# Substitutions in a minibinder against a sulfur carrier protein

The target, the molybdopterin synthase sulfur carrier subunit from Candidatus Rokubacteria bacterium: MRVAVRFFARYREATGRQRLELELPDGGTVEAAWAAVVSRHPELARYRPFTLFAIGNDYVDPDQTLRPGDEVCLFPPVSGGGG

The starting minibinder, 94 residues long: MPLKIEKIVRLSFKEVVELLKKLKDEEIEKIAEYKDGVIEFKNIKELIKEFEKIVETGEPDDYKEYYVKFKNGDQYRIYLDAEKNSAYVIRLKN

The two are predicted to dock like this:
Amino acid sequence: MRVAVRFFARYREATGRQRLELELPDGGTVEAAWAAVVSRHPELARYRPFTLFAIGNDYVDPDQTLRPGDEVCLFPPVSGGGG
Amino acid sequence: MPLKIEKIVRLSFKEVVELLKKLKDEEIEKIAEYKDGVIEFKNIKELIKEFEKIVETGEPDDYKEYYVKFKNGDQYRIYLDAEKNSAYVIRLKN
């Protein structure tokens, strides 16, 4: 199935793009989309525990199943911002 | 205690200005702008002026992110979307 991710802030800078289309197995999750991003941009792997995910205006958990045409926003951690 | 996402909302830059003007300065611990490993601390008036400039120019720097940390530990995190000319505003609850 085809899905997309959107990059913000340091992810926008690290990848050099705002949006990336992905091909995932049917029944793939947000975690599978993250893994596909990391396969192209291995330097992002370390940020996984700190990344927030959304579809539209809704927060999504990494285990949420994606549907064809979903666009997942990837929000990076806030650096130096305390707790 | 980890922060919980209370809400995520997409706002126009004008709506961000309106949101920031409603904040009470006495409830704010700190405000920061982050870009590429560099943190710049701001006060609320400076943050409002930054977003007012974005409204005027229509040219957000979408490599930046901002956060407002409240004294109770809650936060706003603000991410810019230049393509959609809007921001994601995430409210986090301590």

The target's site combines a largely hydrophobic surface (Phe8, Leu52, Tyr59, Phe75, Pro76, Val78) with charged residues: Arg6 and Glu71 on strands, and the helical Arg10, Arg12 and Glu13. Every structure and effect on binding here is computed by a predictive model, not measured.

Each step makes two substitutions in the current lead, the best binder so far, so neither can take sole credit or blame.

## Step 1: I5V and Y63T

Binder Ile5, on strand 1, rests against target Leu52 and Tyr59, while the binder's loop residue Tyr63 meets target Arg12 and Glu13. For this variant, we'd expect stronger binding than the starting design's, and it becomes the current lead. Val5 keeps both partners, Thr63 keeps Glu13, and binder Tyr79 gains target Ala9. Smaller side chains may let the surfaces settle together.

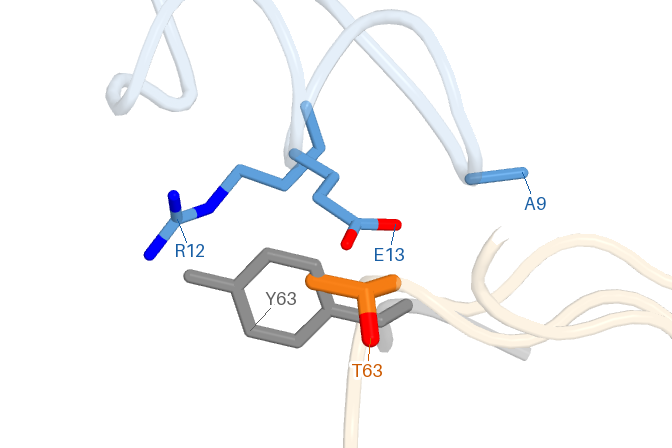
Y63T, with the old side chain gray, the new one orange, and target Ala9, Arg12 and Glu13 blue. Each close-up shows one of several predicted models, with close polar atoms joined by dashes; the text follows the consensus of the predictions, so the two can differ.

## Step 2: I8T and D62E

Binder Ile8, on strand 1, touches target Asn57 and Tyr59. The binder's loop residue Asp62 forms a salt bridge with target Arg12 and hydrogen bonds with target Gln18 and, backbone to backbone, Ala9. According to the structural model, the pair greatly decreases binding. Thr8 loses Tyr59 and the longer Glu62 loses Gln18; either loss could matter.

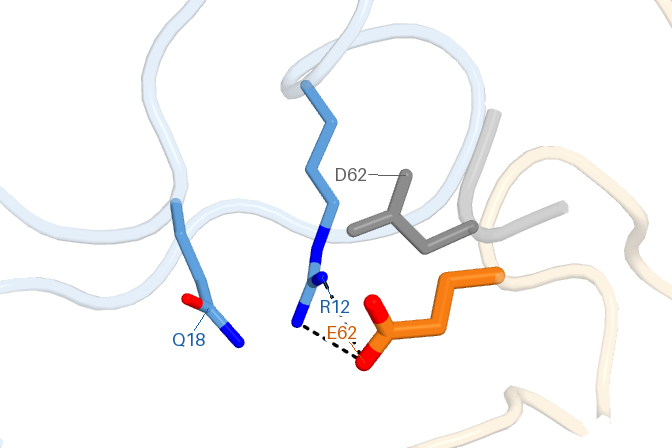
D62E beside target Arg12 and Gln18.

## Step 3: K84Q and Y88E

The binder's loop residue Lys84 pairs with target Glu71, and its Tyr88, on strand 6, covers target Phe8, Cys73 and Phe75. These substitutions should make binding much weaker. The salt bridge disappears, and Glu88 puts a charge against both phenylalanines, where shedding water is probably costly.

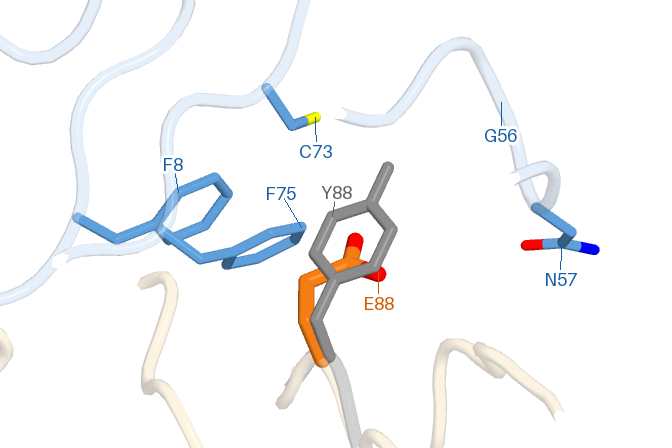
Y88E with target Phe8, Cys73 and Phe75.

## Step 4: T63Q and E65W

Binder Thr63 touches target Glu13, and binder Glu65, on strand 4, touches target Ala9 and Val78. We'd expect far weaker binding than the current lead's. Trp65 lies against target Ala9 and Arg10, and binder Asp62 trades its backbone bond with Ala9 for one with target Arg12, suggesting a displaced loop.

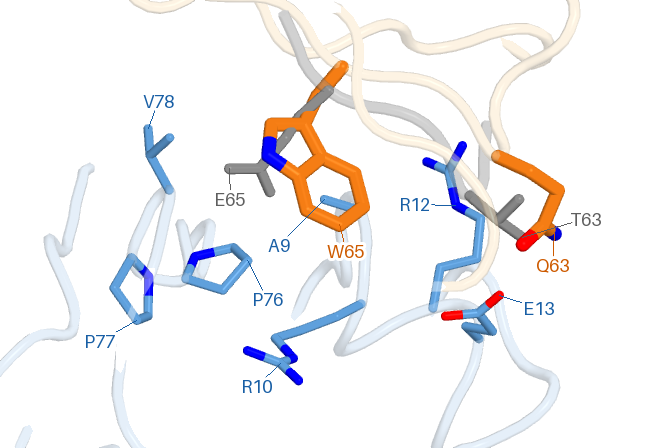
T63Q and E65W around target Ala9, Arg10, Glu13 and Val78.

## Step 5: E65W and L80F

Binder Glu65, beside target Ala9 and Val78, now changes along with Leu80 on strand 5, which grazes target Phe8. The model predicts a sharp drop in binding. Trp65 adds target Pro77 and Phe80 stays peripheral, but binder Lys84 loses its salt bridge. Two setbacks with tryptophan suggest limited room at position 65.

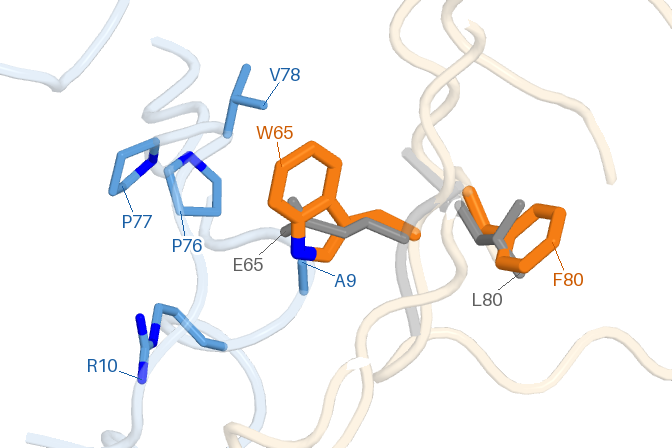
E65W and L80F, with target Ala9, Pro77 and Val78.

## Step 6: Y67L and Y88V

Binder Tyr67, on strand 4, leans on target Val78, while binder Tyr88 covers target Phe8, Cys73 and Phe75. Making both substitutions should tighten binding, and they are carried forward. Leu67 retains Val78, and Val88 retains both phenylalanines. Compact hydrophobic residues seem sufficient, although no new contact explains the gain.

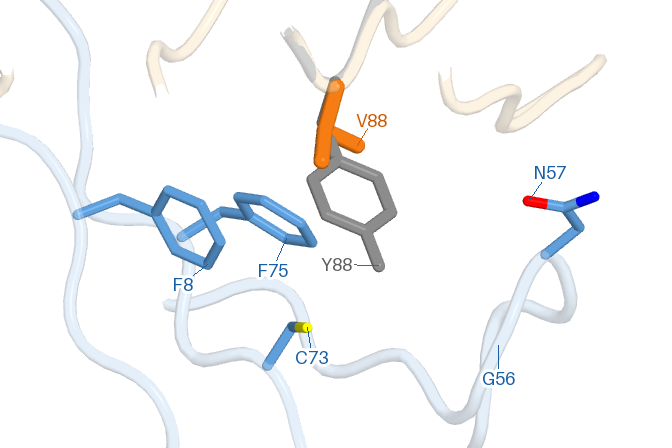
Y88V with target Phe8, Cys73 and Phe75.

## Step 7: I8S and V88I

Binder Ile8 contacts target Asn57 and Tyr59, and binder Val88 contacts target Phe8 and Phe75. We'd expect this variant to bind far more weakly. The model cannot place it reliably, so its contacts are unknown. Serine may offer too little hydrophobic surface, or isoleucine may crowd the rings.

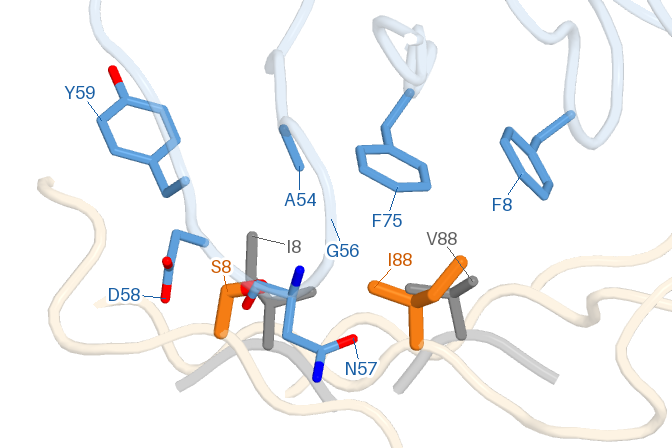
I8S and V88I with target Phe8, Asn57, Tyr59 and Phe75.

## Step 8: T63W and I90L

Binder Thr63 meets target Glu13, and binder Ile90, on strand 6, meets target Phe75. In the model, these substitutions decrease binding. Leu90 keeps Phe75 and Trp63 adds target Arg12, but binder Asp36 loses contact with Glu13. The large ring may disturb the fit along the target's helix.

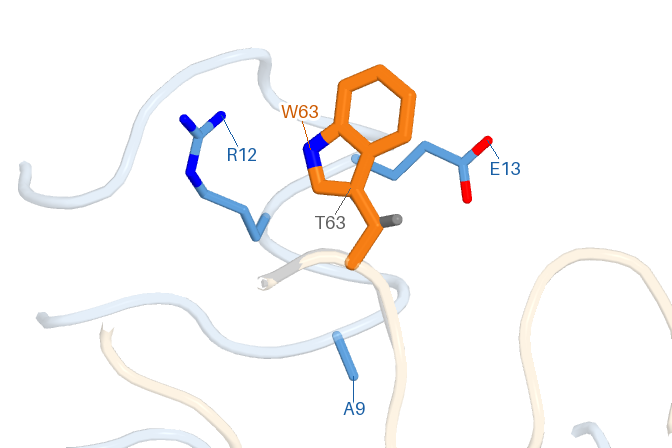
T63W near target Ala9, Arg12 and Glu13.

## Step 9: D62E and L80K

Binder Asp62 holds target Ala9, Arg12 and Gln18, whereas binder Leu80 only brushes target Phe8. This pair should weaken binding considerably. Lys80 remains marginal, and Glu62 keeps the salt bridge but loses both hydrogen bonds. As in step 2, glutamate's extra methylene seems to preserve the charge pairing while spoiling the geometry.

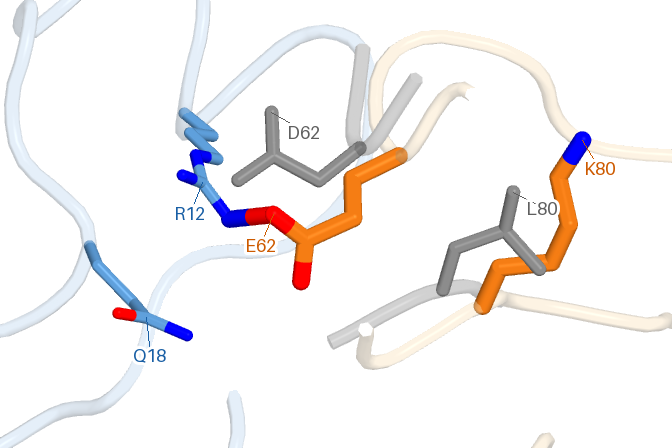
D62E and L80K, with target Arg12 and Gln18.

## Step 10: I8V and R10N

On the binder's first strand, Ile8 touches target Asn57 and Tyr59, and Arg10 skims target Phe8, Asn57 and Cys73. We'd expect binding on par with the current lead, which stays. Val8 adds target Ala54, and Asn10 hydrogen-bonds to target Asn57 and the Gly56 backbone. These bonds may merely replace ones made with water.

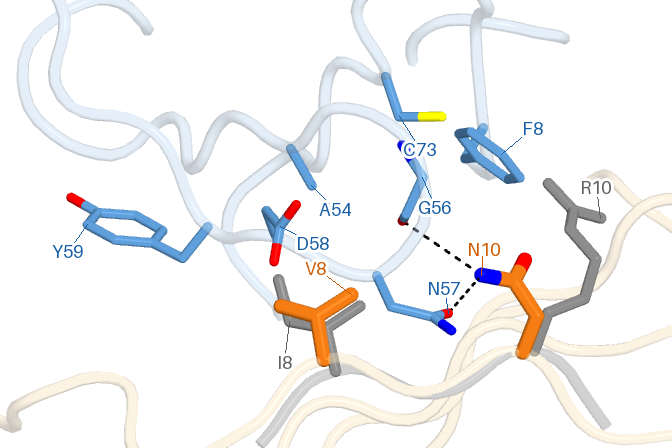
I8V and R10N near target Ala54, Gly56, Asn57 and Tyr59.

## Step 11: V5I and I8F

Binder Val5 and Ile8 share target Tyr59, and touch target Leu52 and Asn57 respectively. According to the model, binding falls steeply. Ile5 keeps its partners and Phe8 adds target Ala54 and Phe75, but binder Val88 loses the target's own Phe8. The added bulk may wedge the surfaces apart.

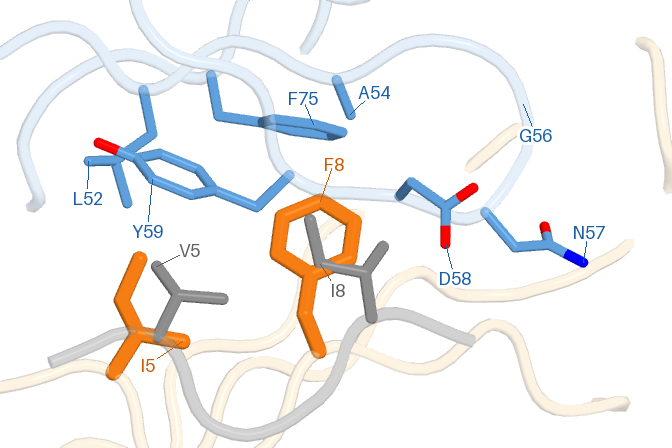
V5I and I8F with target Leu52, Ala54, Tyr59 and Phe75.

## Step 12: L67E and I90L

Binder Leu67 sits against target Val78, and binder Ile90 against target Phe75. These substitutions should make little difference to binding, and neither is kept. Both contacts persist, perhaps because leucine resembles isoleucine and glutamate's methylenes can still meet valine. This makes tryptophan the likelier culprit in step 8.

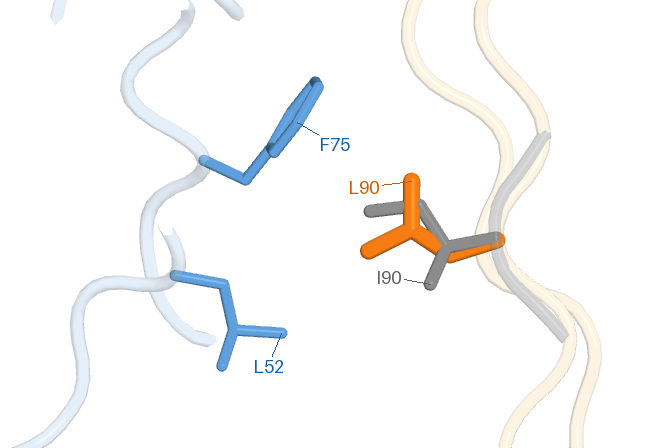
I90L beside target Leu52 and Phe75.

## Step 13: D62Q and R77F

Binder Asp62 engages target Ala9, Arg12 and Gln18, and binder Arg77, on strand 5, touches target Val78. We'd expect much weaker binding here. Phe77 keeps Val78, but neutral Gln62 holds only Arg12, without a salt bridge. Binder Asp81 also loses its bridge to target Arg6, so lost charge pairing is a plausible cause.

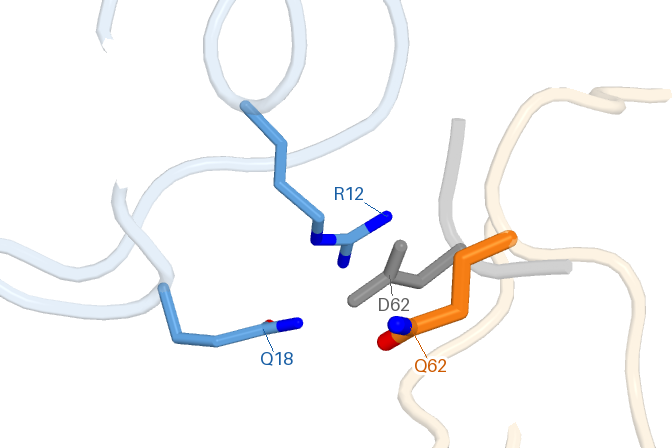
D62Q beside target Arg12 and Gln18.

## Step 14: Y79M and K84M

Binder Tyr79, on strand 5, nestles among target Phe8, Ala9, Phe75 and Pro76, hydrogen-bonding to the proline's backbone. Binder Lys84 pairs with target Glu71. The model predicts decreased binding. Met79 keeps only the phenylalanines, and Met84 rests on target Arg6. Methionine supplies neither hydroxyl nor charge, which probably accounts for the decline.

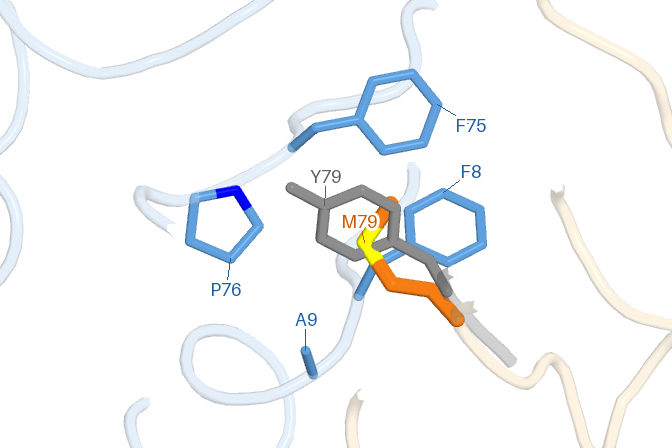
Y79M among target Phe8, Ala9, Phe75 and Pro76.

## Step 15: V5I and K84G

Binder Val5 touches target Leu52 and Tyr59, and binder Lys84 bridges to target Glu71. Together these substitutions should make binding far weaker. Ile5 keeps the same partners, while Gly84 makes no lasting contact. The missing salt bridge and a floppier loop may both contribute, though isoleucine cannot be cleared.

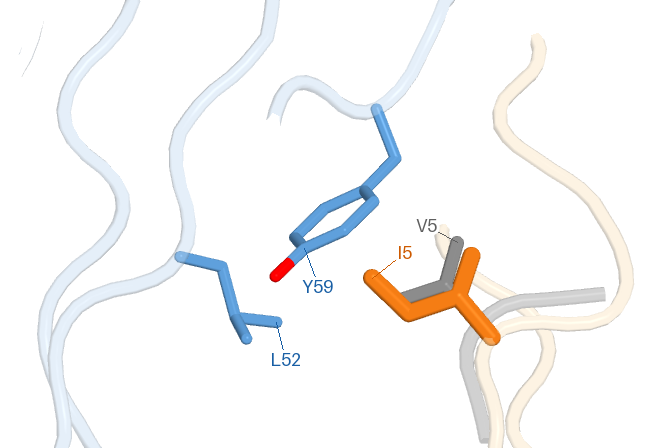
V5I beside target Leu52 and Tyr59.

## Step 16: E65A and E83L

Binder Glu65 touches target Ala9 and Val78, and the binder's loop residue Glu83 forms a salt bridge with target Arg6. We'd expect stronger binding, and this variant becomes the current lead. Ala65 hardly reaches the target, Leu83 lies along target Arg6 and Gln18, and binder Tyr34 gains target Ala9, Arg10 and a hydrogen bond to Glu13. Reduced crowding and new packing may outweigh the lost bridge.

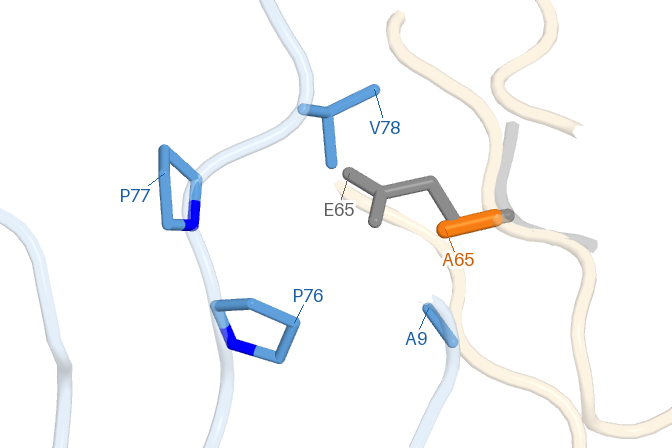
E65A near target Ala9, Pro76, Pro77 and Val78.

## Step 17: D81K and L92F

Binder Asp81, on strand 5, pairs with target Arg6 and touches target Phe8; binder Leu92, on strand 6, grazes target Leu52. According to the model, binding decreases greatly. Phe92 meets Leu52 more fully, but Lys81 brings a positive charge beside Arg6, and binder Tyr34 loses its recent gains. Repulsion is a likely contributor.

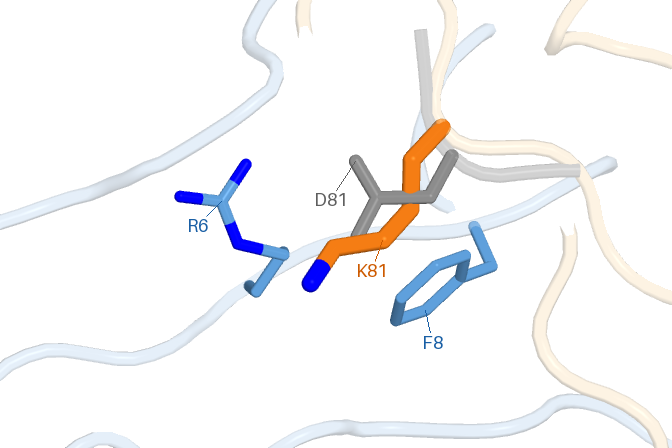
D81K beside target Arg6 and Phe8.

## Step 18: I39E and T63G

Binder Ile39, on strand 3, brushes target Val78, and binder Thr63 touches target Glu13. This pair should leave binding about the same, and it is not kept. Both new residues make only glancing contact. A new salt bridge from binder Lys35 to Glu13 may offset binder Tyr34's lost hydrogen bond.

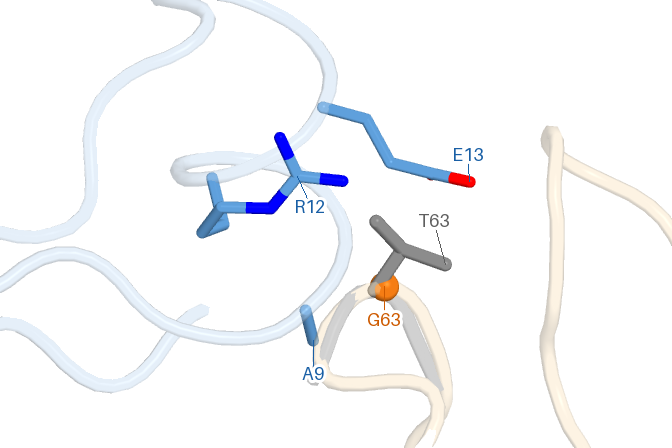
T63G near target Ala9, Arg12 and Glu13.

## Step 19: G37I and L80V

The binder's loop residue Gly37 scarcely reaches target Glu13, and its Leu80 skims target Phe8. We'd expect binding comparable to the current lead's, so the lead stands. Ile37 finds no consistent partner and Val80 stays marginal, as might be expected at the interface's edge.

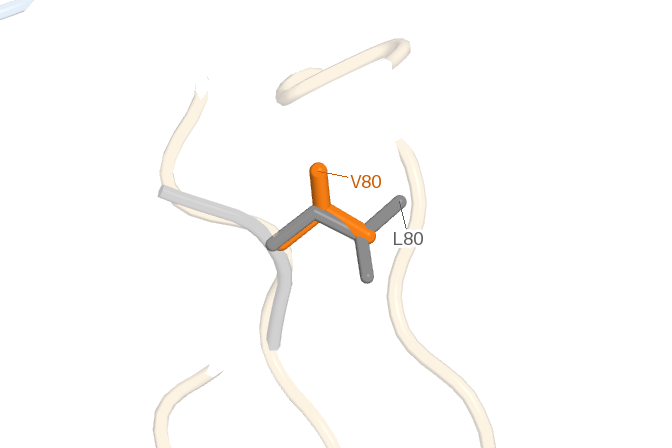
L80V, with no target residue close enough to draw.

## The final design and what the target wants

The best design comes from step 16 and carries I5V, Y63T, E65A, Y67L, E83L and Y88V. Its interface is confidently modelled, and it is predicted to bind far better than the starting design.

Its sequence: MPLKVEKIVRLSFKEVVELLKKLKDEEIEKIAEYKDGVIEFKNIKELIKEFEKIVETGEPDDTKAYLVKFKNGDQYRIYLDALKNSAVVIRLKN

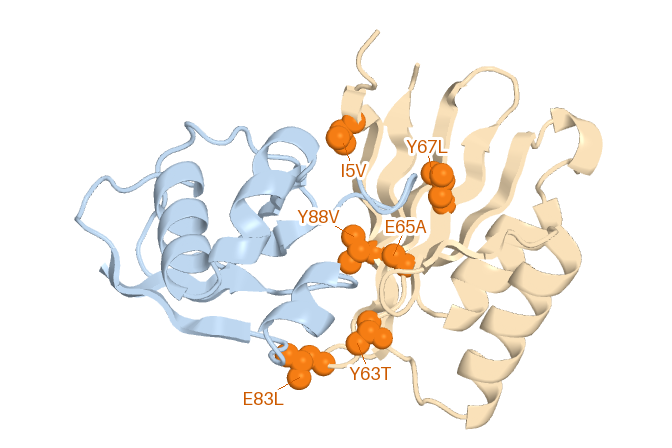
The final complex, with the target pale blue, the binder pale orange and side chains that differ from the start as orange spheres.

The predictions favor compact hydrophobic side chains at binder positions 5, 8, 88 and 90, facing target Leu52, Tyr59 and Phe75. They also favor tyrosine at 79, whose ring meets the target's phenylalanines while it hydrogen-bonds to the target's Pro76 backbone.

Around this core, they favor three salt bridges: binder Asp62 to target Arg12, binder Asp81 to target Arg6, and binder Lys84 to target Glu71. At 62, length appears to matter as well as charge. The best binder also has small residues at 63 and 65, leucines at 67 and 83, and Tyr34 against the target's helix, though position 67 seems tolerant.

Bearing in mind that every substitution comes with a partner, the predictions argue against tryptophan at binder positions 63 and 65, polar or aromatic residues at 8, a negative charge at 88, a positive charge at 81, and giving up Asp62, Tyr79 or Lys84.